# Refining a minibinder against GldH

The target is GldH, a bacterial gliding motility lipoprotein. Its binding site combines strands bearing aromatic side chains with neighbouring loops that offer both polar and nonpolar groups.

Target sequence: MRSSWLLILGLFIFTACGEQPLYEKVVSFDGKQWKQDVTPVFKVKIDNVDVNYNFTLNIRTTTDYKYSNLWIFLKTETPDGQVERKPFQILIANPDGSWVGNKTGTVVETPLVFRHRKLPLKGEYTFTVEQGITHSEVDEVLDIGFRVEVAKSDEETN

Starting 92-residue minibinder: MDREEFREAFEELLEEIEEASSPEEVIEILSELGDGIEELSIDDLTNFADGSDYIFMLLEYKFDDEDEPSEYILVEFEKDGDELTVKGIALK

Folding the sequences together gives this model.
């Protein structure tokens, strides 16, 4: 009797861990260097235009990253071929040198989050990330992750 | 002007920009491209590897055709005491 209840509880725990994002991909940079001609590309298939989405662009740097920021350009191509390109500043460190993101060992993870976005068309959206620097490369950048999730109802407010 | 004309005009200014000693001087030089230049950001930042300070400029050029995507001008200064030296220029 009691052991059966513990098995049911164990099964219940496994079902709670089952939620997955619609899309998640990581692009890693060779030698911890993001070269100017390397532009990570994320292709996301959208089937539901009646919900909102959250997008997370996640930059992982080392604790040897030497700048307080990182500028990027995000280029979005819609399924019908329309293109939008906008700059975004990612604040990596505060002026006192403390990390804005989450430090785990020698890795600092800094998210840029776009909440409650409506995508007007069904189909494949292409997101391209370009570095916004004046030099040929940025050192101490490990990877860029891109995650797409359906926004929860509590996140659908302004 | 169209994008190719803009890029050619900008390239003619590169030597002047490289010799600029302040963000204000860069903006004055770029005024030769007309009134389409907008300052988006001028940041005073620290290079933590050596403790040096730098200035990063992000400028936008908007074309007359509102459907044409903007060009962006990036200029980096290195600070050496009170003196600024251009260390990087890019068109994005």
């Amino acid at each position: 009797m009691r052991s059966s209840w513990l098995l049911i509880l164990g099964l219940f725990i496994f079902t709670a861990c089952g939620e997955q994002p619609l899309y998640e991909k990581v692009v890693s940079f060779d030698g911890k260097q993001w070269k100017q001609d390397v532009t990570p590309v994320f292709k996301v298939k959208i089937d539901n235009v009646d919900v909102n989405y959250n997008f997370t662009l996640n930059i992982r740097t080392t604790t040897d990253y030497k700048y307080s920021n990182l500028w990027i350009f995000l280029k979005t191509e819609t399924p019908d071929g329309q293109v939008e390109r906008k700059p975004f500043q990612i604040l990596i460190a505060n002026p006192d040198g403390s990390w804005v993101g989450n430090k785990t060992g020698t890795v600092v993870e800094t998210p840029l989050v776009f909440r409650h976005r409506k995508l007007p068309l069904k189909g494949e959206y292409t997101f391209t990330v370009e570095q916004g620097i004046t030099h040929s490369e940025v050192d101490e950048v490990l990877d860029i992750g891109f995650r797409v999730e359906v926004a929860k109802s509590d996140e659908e407010t302004n | 002007m169209d994008r190719e004309e803009f890029r050619e005009a900008f390239e003619e200014l590169l030597e002047e920009i490289e010799e600029a000693s302040s963000p204000e001087e860069v903006i004055e030089i770029l005024s030769e491209l007309g009134d389409g230049i907008e300052e988006l950001s001028i940041d005073d930042l620290t290079n933590f590897a050596d403790g040096s300070d730098y200035i990063f400029m992000l400028l936008e050029y908007k074309f007359d055709d509102e459907d044409e995507p903007s060009e962006y001008i990036l200029v980096e200064f290195e600070k050496d005491g009170d003196e600024l030296t251009v260390k990087g220029i890019a068109l994005k």

All structures and binding effects here come from computation, not experiment. Each trial edits the binder and compares the result with the parent sequence, the best design so far.

## 1. Tyr54→Gln

Binder Tyr54, on strand 2, rests against target Tyr67. With glutamine there, the design ranks lower. Gln54 still reaches Tyr67, but binder Leu45 loses target Asn69. A flexible amide probably supports this patch less well than a broad ring.

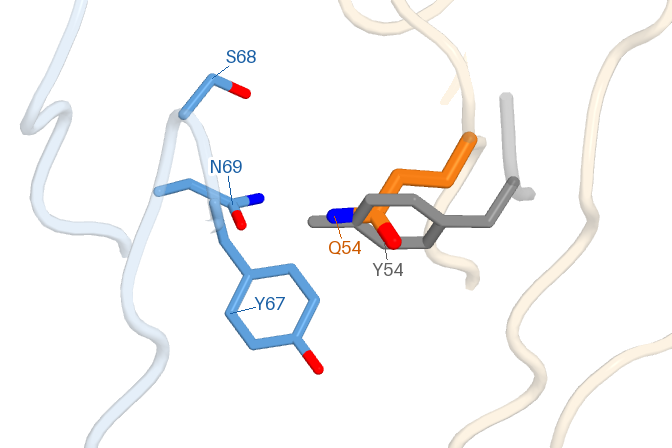
Tyr54→Gln beside target Tyr67, Ser68 and Asn69, with the old side chain gray, the new one orange and target residues blue. The close-ups each come from a single predicted structure, whose polar contacts are dashed; the text follows the consensus of the predictions, so the two can differ.

## 2. Leu45→Val

In helix 3, binder Leu45 contacts target Asn69. The valine variant is predicted to bind more weakly. Val45 touches both Asn69 and Tyr67 of the target, while binder Tyr54 loses Tyr67, so the shorter branch may gain contact at its neighbour's expense.

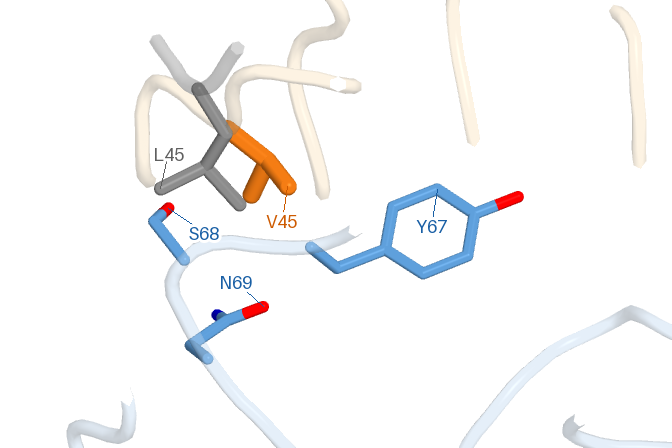
Leu45→Val near target Tyr67, Ser68 and Asn69.

## 3. Phe48→Tyr + Tyr54→Phe

Binder Phe48, in helix 3, lies against target Lys66, Tyr67, Ser68, Ala93 and Gly97, with a backbone hydrogen bond to Lys66. Binder Tyr54 also meets Tyr67. The pair ranks far lower, and no reliable complex emerges. One hydroxyl is added and another removed, and either change could be responsible.

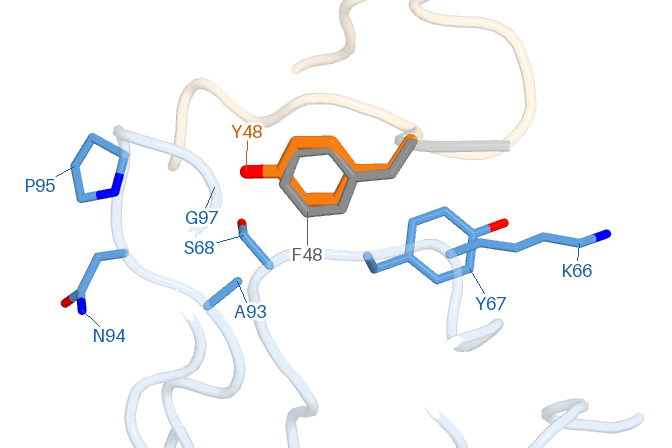
Phe48→Tyr among target Lys66, Tyr67, Ser68, Ala93 and Gly97.

## 4. Glu76→Phe

From strand 3, binder Glu76 hydrogen-bonds to target Thr134 and His135. Phenylalanine is inferior by the score. Its ring touches both residues but cannot keep those bonds, which likely matters more than a new one between binder Asp43 and target Trp71.

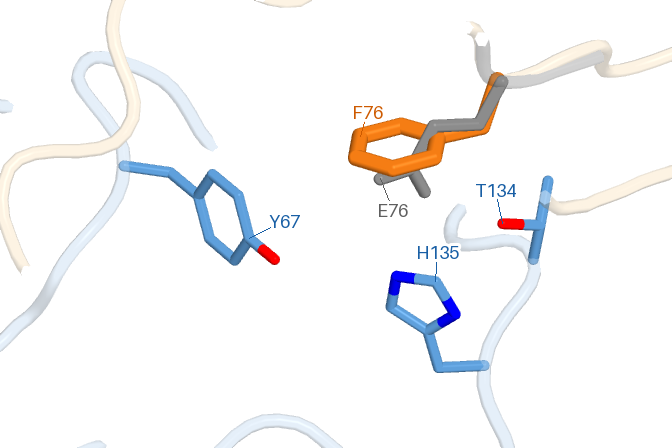
Glu76→Phe with target Tyr67, Thr134 and His135.

## 5. Phe48→Met + Leu74→Tyr

Binder Phe48 sits against the target's Lys66–Ser68 loop, and binder Leu74, on strand 3, against target Gly132 and Ile133. This combination ranks far lower. Its placement is too uncertain to tell whether losing one ring or adding the other does the harm.

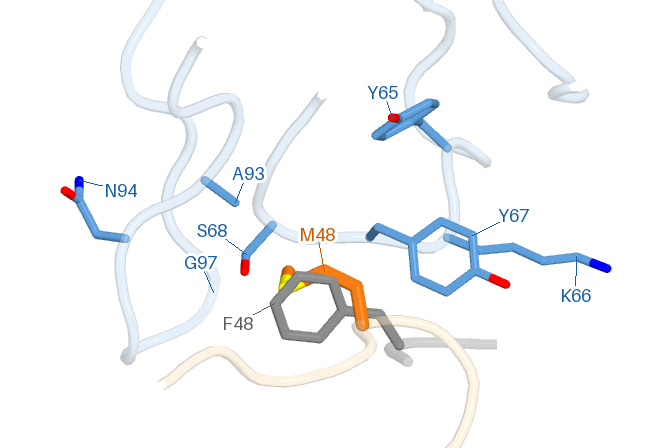
Phe48→Met near target Lys66, Tyr67, Ser68 and Ala93.

## 6. Tyr54→Glu

This edit puts a negative charge where the binder's ring meets target Tyr67. Predicted binding weakens. Glu54 only grazes Tyr67, again suggesting that a flexible polar side chain replaces the ring poorly.

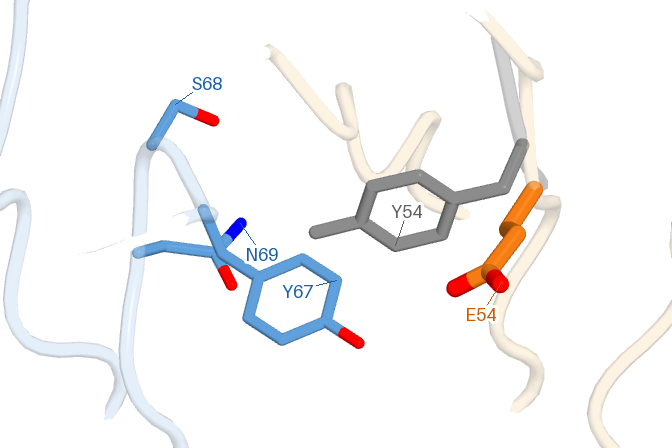
Tyr54→Glu beside target Tyr67, Ser68 and Asn69.

## 7. Tyr72→His

Binder Tyr72, on strand 3, leans on target Phe73 and Pro87. Histidine ranks lower. It keeps Phe73 and hydrogen-bonds to target Arg85, while binder Asp43 bonds to target Trp71. Contact with Pro87 disappears, however, so the smaller, more polar ring probably covers this nonpolar patch less well.

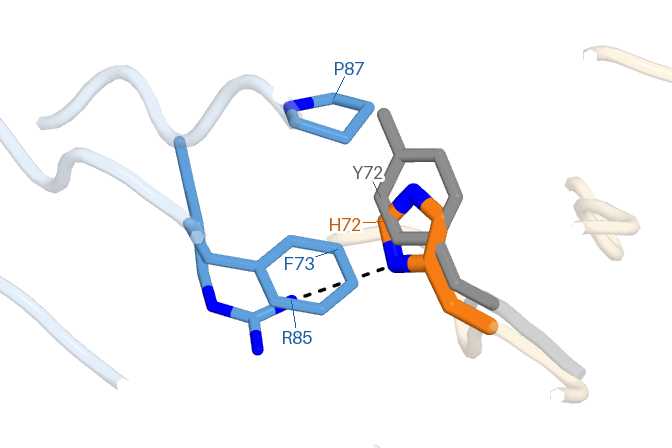
Tyr72→His facing target Phe73, Arg85 and Pro87.

## 8. Tyr72→Phe

Here the binder's ring against target Phe73 and Pro87 loses only its hydroxyl. The ranking is essentially unchanged, and the parent sequence stays. Phe72 keeps both contacts, implying that the ring does the work.

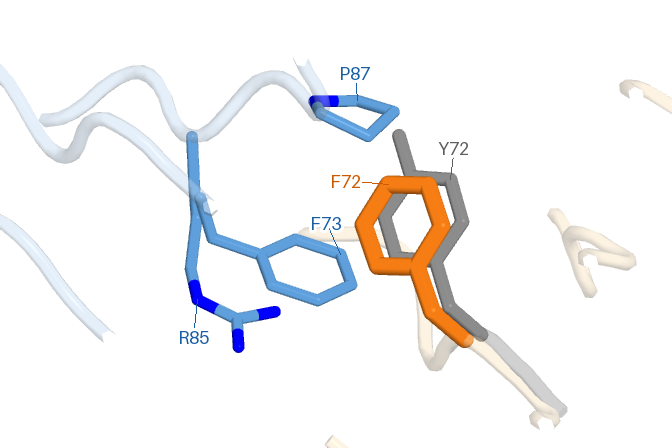
Tyr72→Phe facing target Phe73, Arg85 and Pro87.

## 9. Ile89→Val

Binder Ile89, on strand 4, just brushes target Thr134. The valine variant is predicted to bind more tightly and becomes the parent sequence. Val89 makes the same marginal contact, so the contacts do not explain the gain.

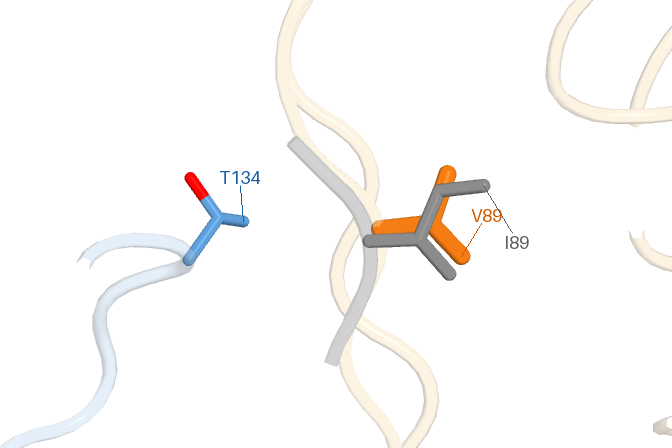
Ile89→Val near target Thr134.

## 10. Tyr72→Glu + Glu76→Asn

Binder Tyr72 covers target Phe73 and Pro87, while binder Glu76 bonds to target Thr134 and His135. Together the edits are far inferior by the score, with no dependable docking. Putting charge on a nonpolar patch and shortening a hydrogen-bonding side chain could each contribute.

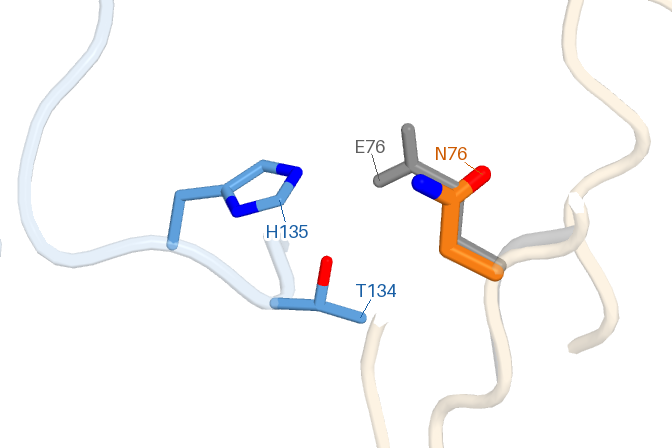
Glu76→Asn near target Thr134 and His135, with the variant overlaid on the parent's pose.

## 11. Pro69→Leu

Binder Pro69 sits in a loop without lasting target contact. Leucine ranks higher and is carried forward with Val89. It reaches target Val83, Glu84 and Arg85, although binder Glu76 stops nestling against target His135. The longer nonpolar side chain plausibly extends the interface, and removing proline may also free the loop.

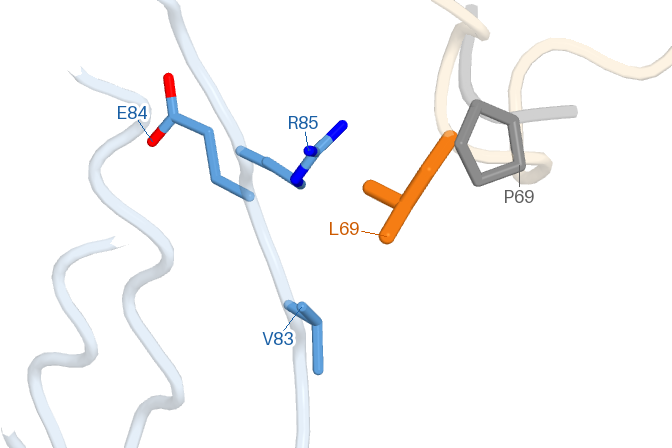
Pro69→Leu alongside target Val83, Glu84 and Arg85.

## 12. Leu74→Trp

Binder Leu74 lies on target Gly132 and Ile133. With tryptophan, the design is predicted to bind more weakly. Trp74 meets target Trp71, Gly132 and Thr134 but leaves Ile133, and binder Glu76 loses its bond to Thr134. The bulky ring may crowd its surroundings.

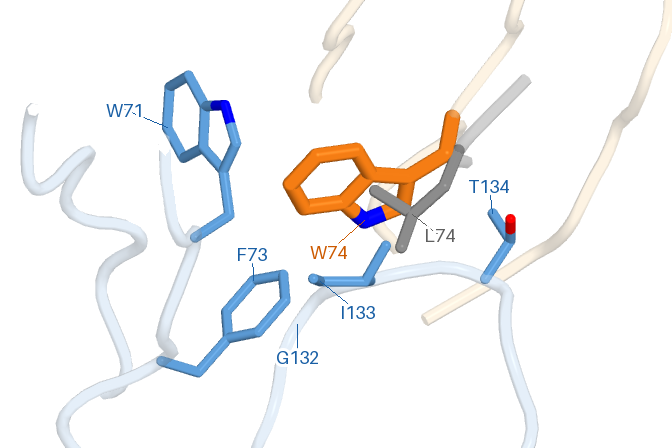
Leu74→Trp among target Trp71, Phe73, Gly132, Ile133 and Thr134.

## 13. Leu74→Phe

A smaller ring now replaces the same binder leucine over target Gly132 and Ile133. The design ranks far lower. Phe74 keeps both contacts and adds target Trp71 and Phe73, and binder Lys92 bonds to the Ile133 backbone. Meanwhile, binder Tyr54 loses a hydrogen bond that it makes to target Asn69 in the parent. A rigid ring may fit awkwardly here, though the contacts do not explain why the drop exceeds tryptophan's.

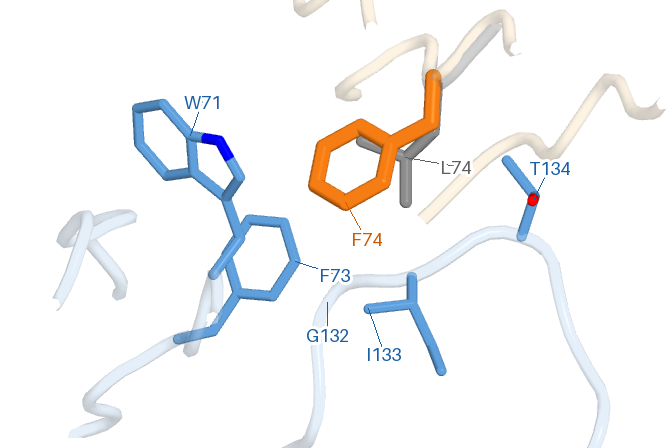
Leu74→Phe among target Trp71, Phe73, Gly132, Ile133 and Thr134.

## 14. Leu40→Asn + Lys92→Asp

Binder Leu40, in a loop, skims target Pro87, and binder Lys92, on strand 4, lies along target Phe73. The variant is far inferior by the score and has no trustworthy binding arrangement. Aspartate reverses lysine's charge and shortens its reach, but that effect cannot be separated from the loss of leucine.

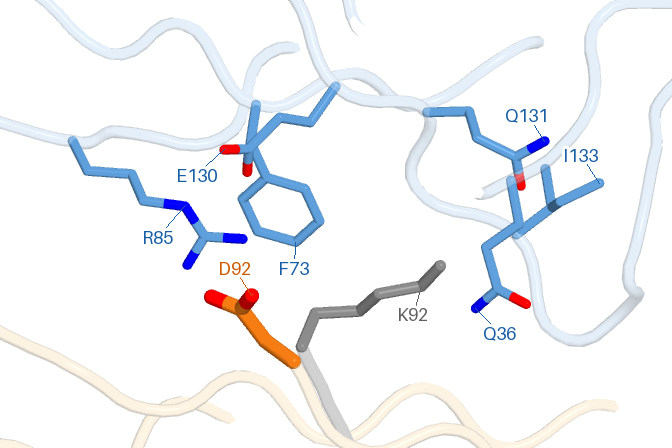
Lys92→Asp near target Phe73, Arg85, Glu130 and Gln131, with the variant overlaid on the parent's pose.

## 15. Asn47→Pro

In helix 3, binder Asn47 contacts target Tyr67. Proline ranks lower. It only brushes target Ser68, Asn94, Pro95 and Gly97. Binder Tyr54 loses its bond to target Asn69, while binder Lys92 gains one to the target's Gln131 backbone. Lacking a backbone NH, proline may distort the helix.

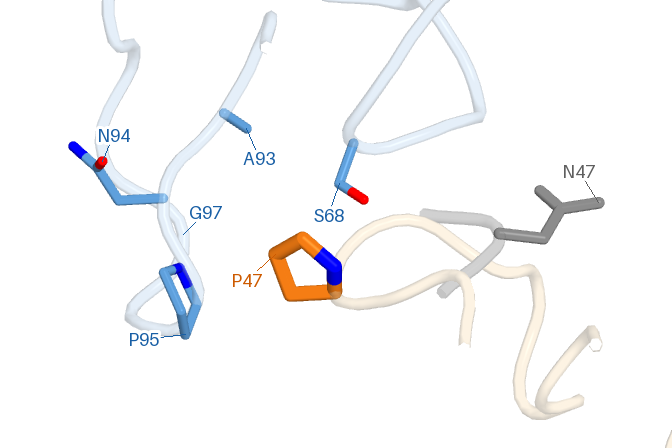
Asn47→Pro near target Ser68, Asn94, Pro95 and Gly97, with the parent binder overlaid on the new pose.

## 16. Val89→Asn + Lys92→Gln

On strand 4, binder Val89 grazes target Thr134 and binder Lys92 meets target Phe73. The pair is predicted to bind more weakly. Both contacts persist, and Gln92 adds hydrogen bonds to target Arg85 and the Gln131 backbone. The contacts leave the decline unexplained, though asparagine generally suits strands less well than valine.

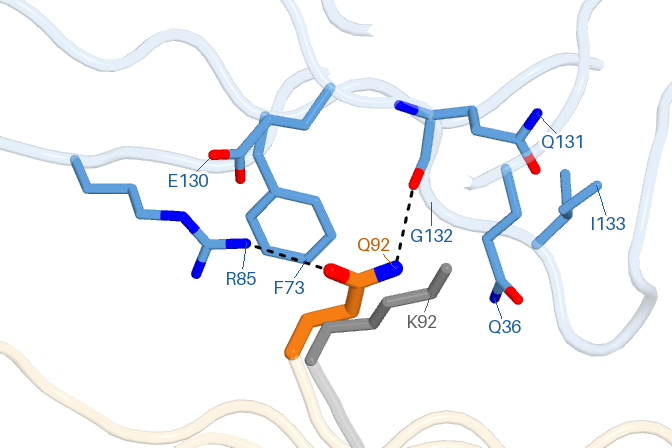
Lys92→Gln with target Phe73, Arg85 and Gln131.

## 17. Tyr54→Ser

In the parent sequence, binder Tyr54 rests on target Tyr67 and bonds to target Asn69. Serine is inferior by the score. It makes no stable target contact, and binder Leu45 and Phe48 lose their packing against target Asn69 and Lys66, respectively. Binder Lys87 gains target His135, which apparently cannot make up for the missing ring.

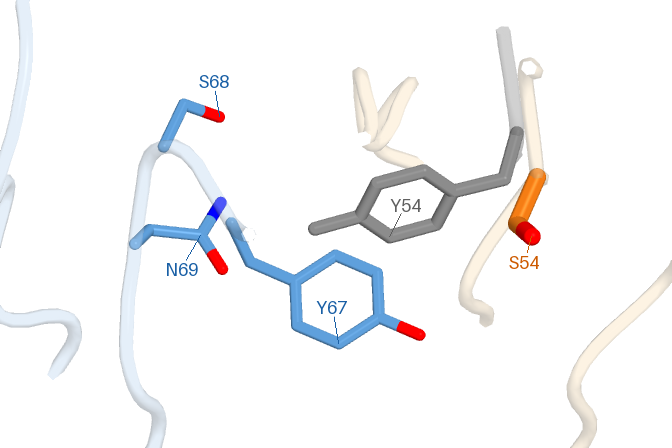
Tyr54→Ser beside target Tyr67, Ser68 and Asn69.

## 18. Phe56→Asn + Leu74→Met

Binder Phe56, on strand 2, contacts target Trp71, and binder Leu74 covers target Gly132 and Ile133. This pair ranks higher and becomes the parent sequence.

The binder shifts on the target. Asn56 touches target Tyr67 and makes a backbone hydrogen bond to target Asn69, while Met74 meets target Trp71, Gly132 and Thr134. Binder Asp53 and Tyr54 form backbone-to-backbone bonds with target Lys66, and binder Ser52 meets target Ser68. In exchange, binder Ser41, Leu45 and Asn47 lose target Trp71, Asn69 and Tyr67, respectively.

Flexible methionine may cover Trp71 while the smaller asparagine lets strand 2 approach the target's loop. Neither edit is tested alone, so the credit belongs to the pair.

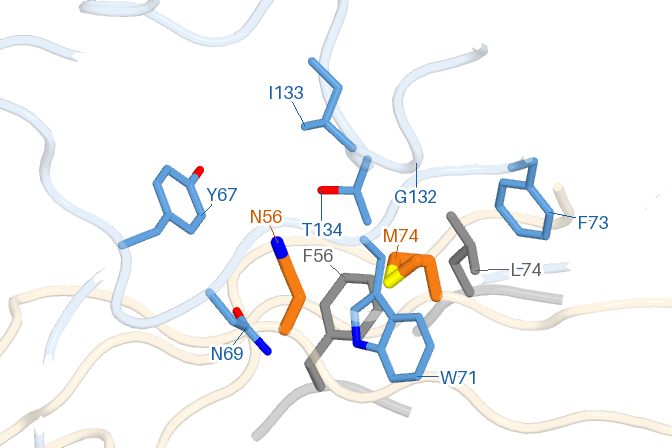
Phe56→Asn + Leu74→Met with target Tyr67, Asn69, Trp71, Gly132 and Thr134.

## The resulting design

The best design carries Phe56→Asn + Pro69→Leu + Leu74→Met + Ile89→Val. It ranks far higher than the start, and its interface is predicted with confidence.

Final sequence: MDREEFREAFEELLEEIEEASSPEEVIEILSELGDGIEELSIDDLTNFADGSDYINMLLEYKFDDEDELSEYIMVEFEKDGDELTVKGVALK

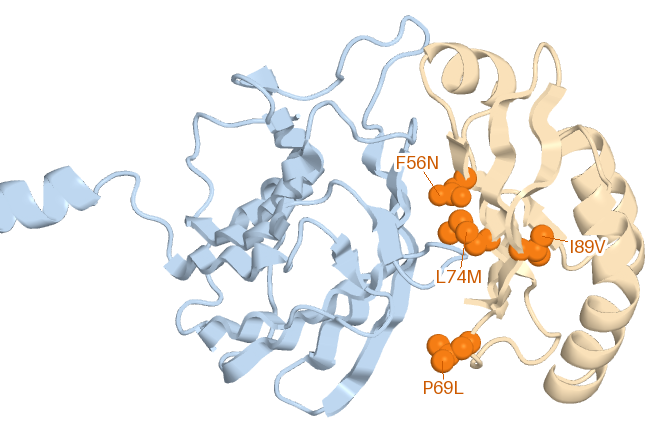
The final complex, with the target pale blue, the binder pale orange and side chains that differ from the start as orange spheres.

## What this target wants

The predictions favor a binder whose residues 52–56 run along target Lys66–Asn69 and make backbone hydrogen bonds, with tyrosine at binder position 54 against target Tyr67. Binder Phe48 ends up against target Leu91, Asn94 and Pro95, though it is never edited alone.

On the target's strands, they favor nonpolar cover: binder Leu58 on Trp71, Phe73 and Pro87, and tyrosine or phenylalanine at binder position 72 on the latter two. Flexible methionine suits position 74 when paired with Asn56. At the polar edge, binder Glu76 bonds to target Tyr67, Thr134 and His135, while binder Lys92 lies on target Phe73 and bonds to the Ile133 backbone. Binder Leu69 and Val89 each improve the ranking, although neither is a main contact in the final model.

The predictions disfavor smaller polar side chains at binder positions 54 and 72, aromatic rings at 74 and 76, valine at 45 and proline at 47. Several lower-ranking variants gain hydrogen bonds or contacts, so judge each new interaction against what the rest of the interface gives up.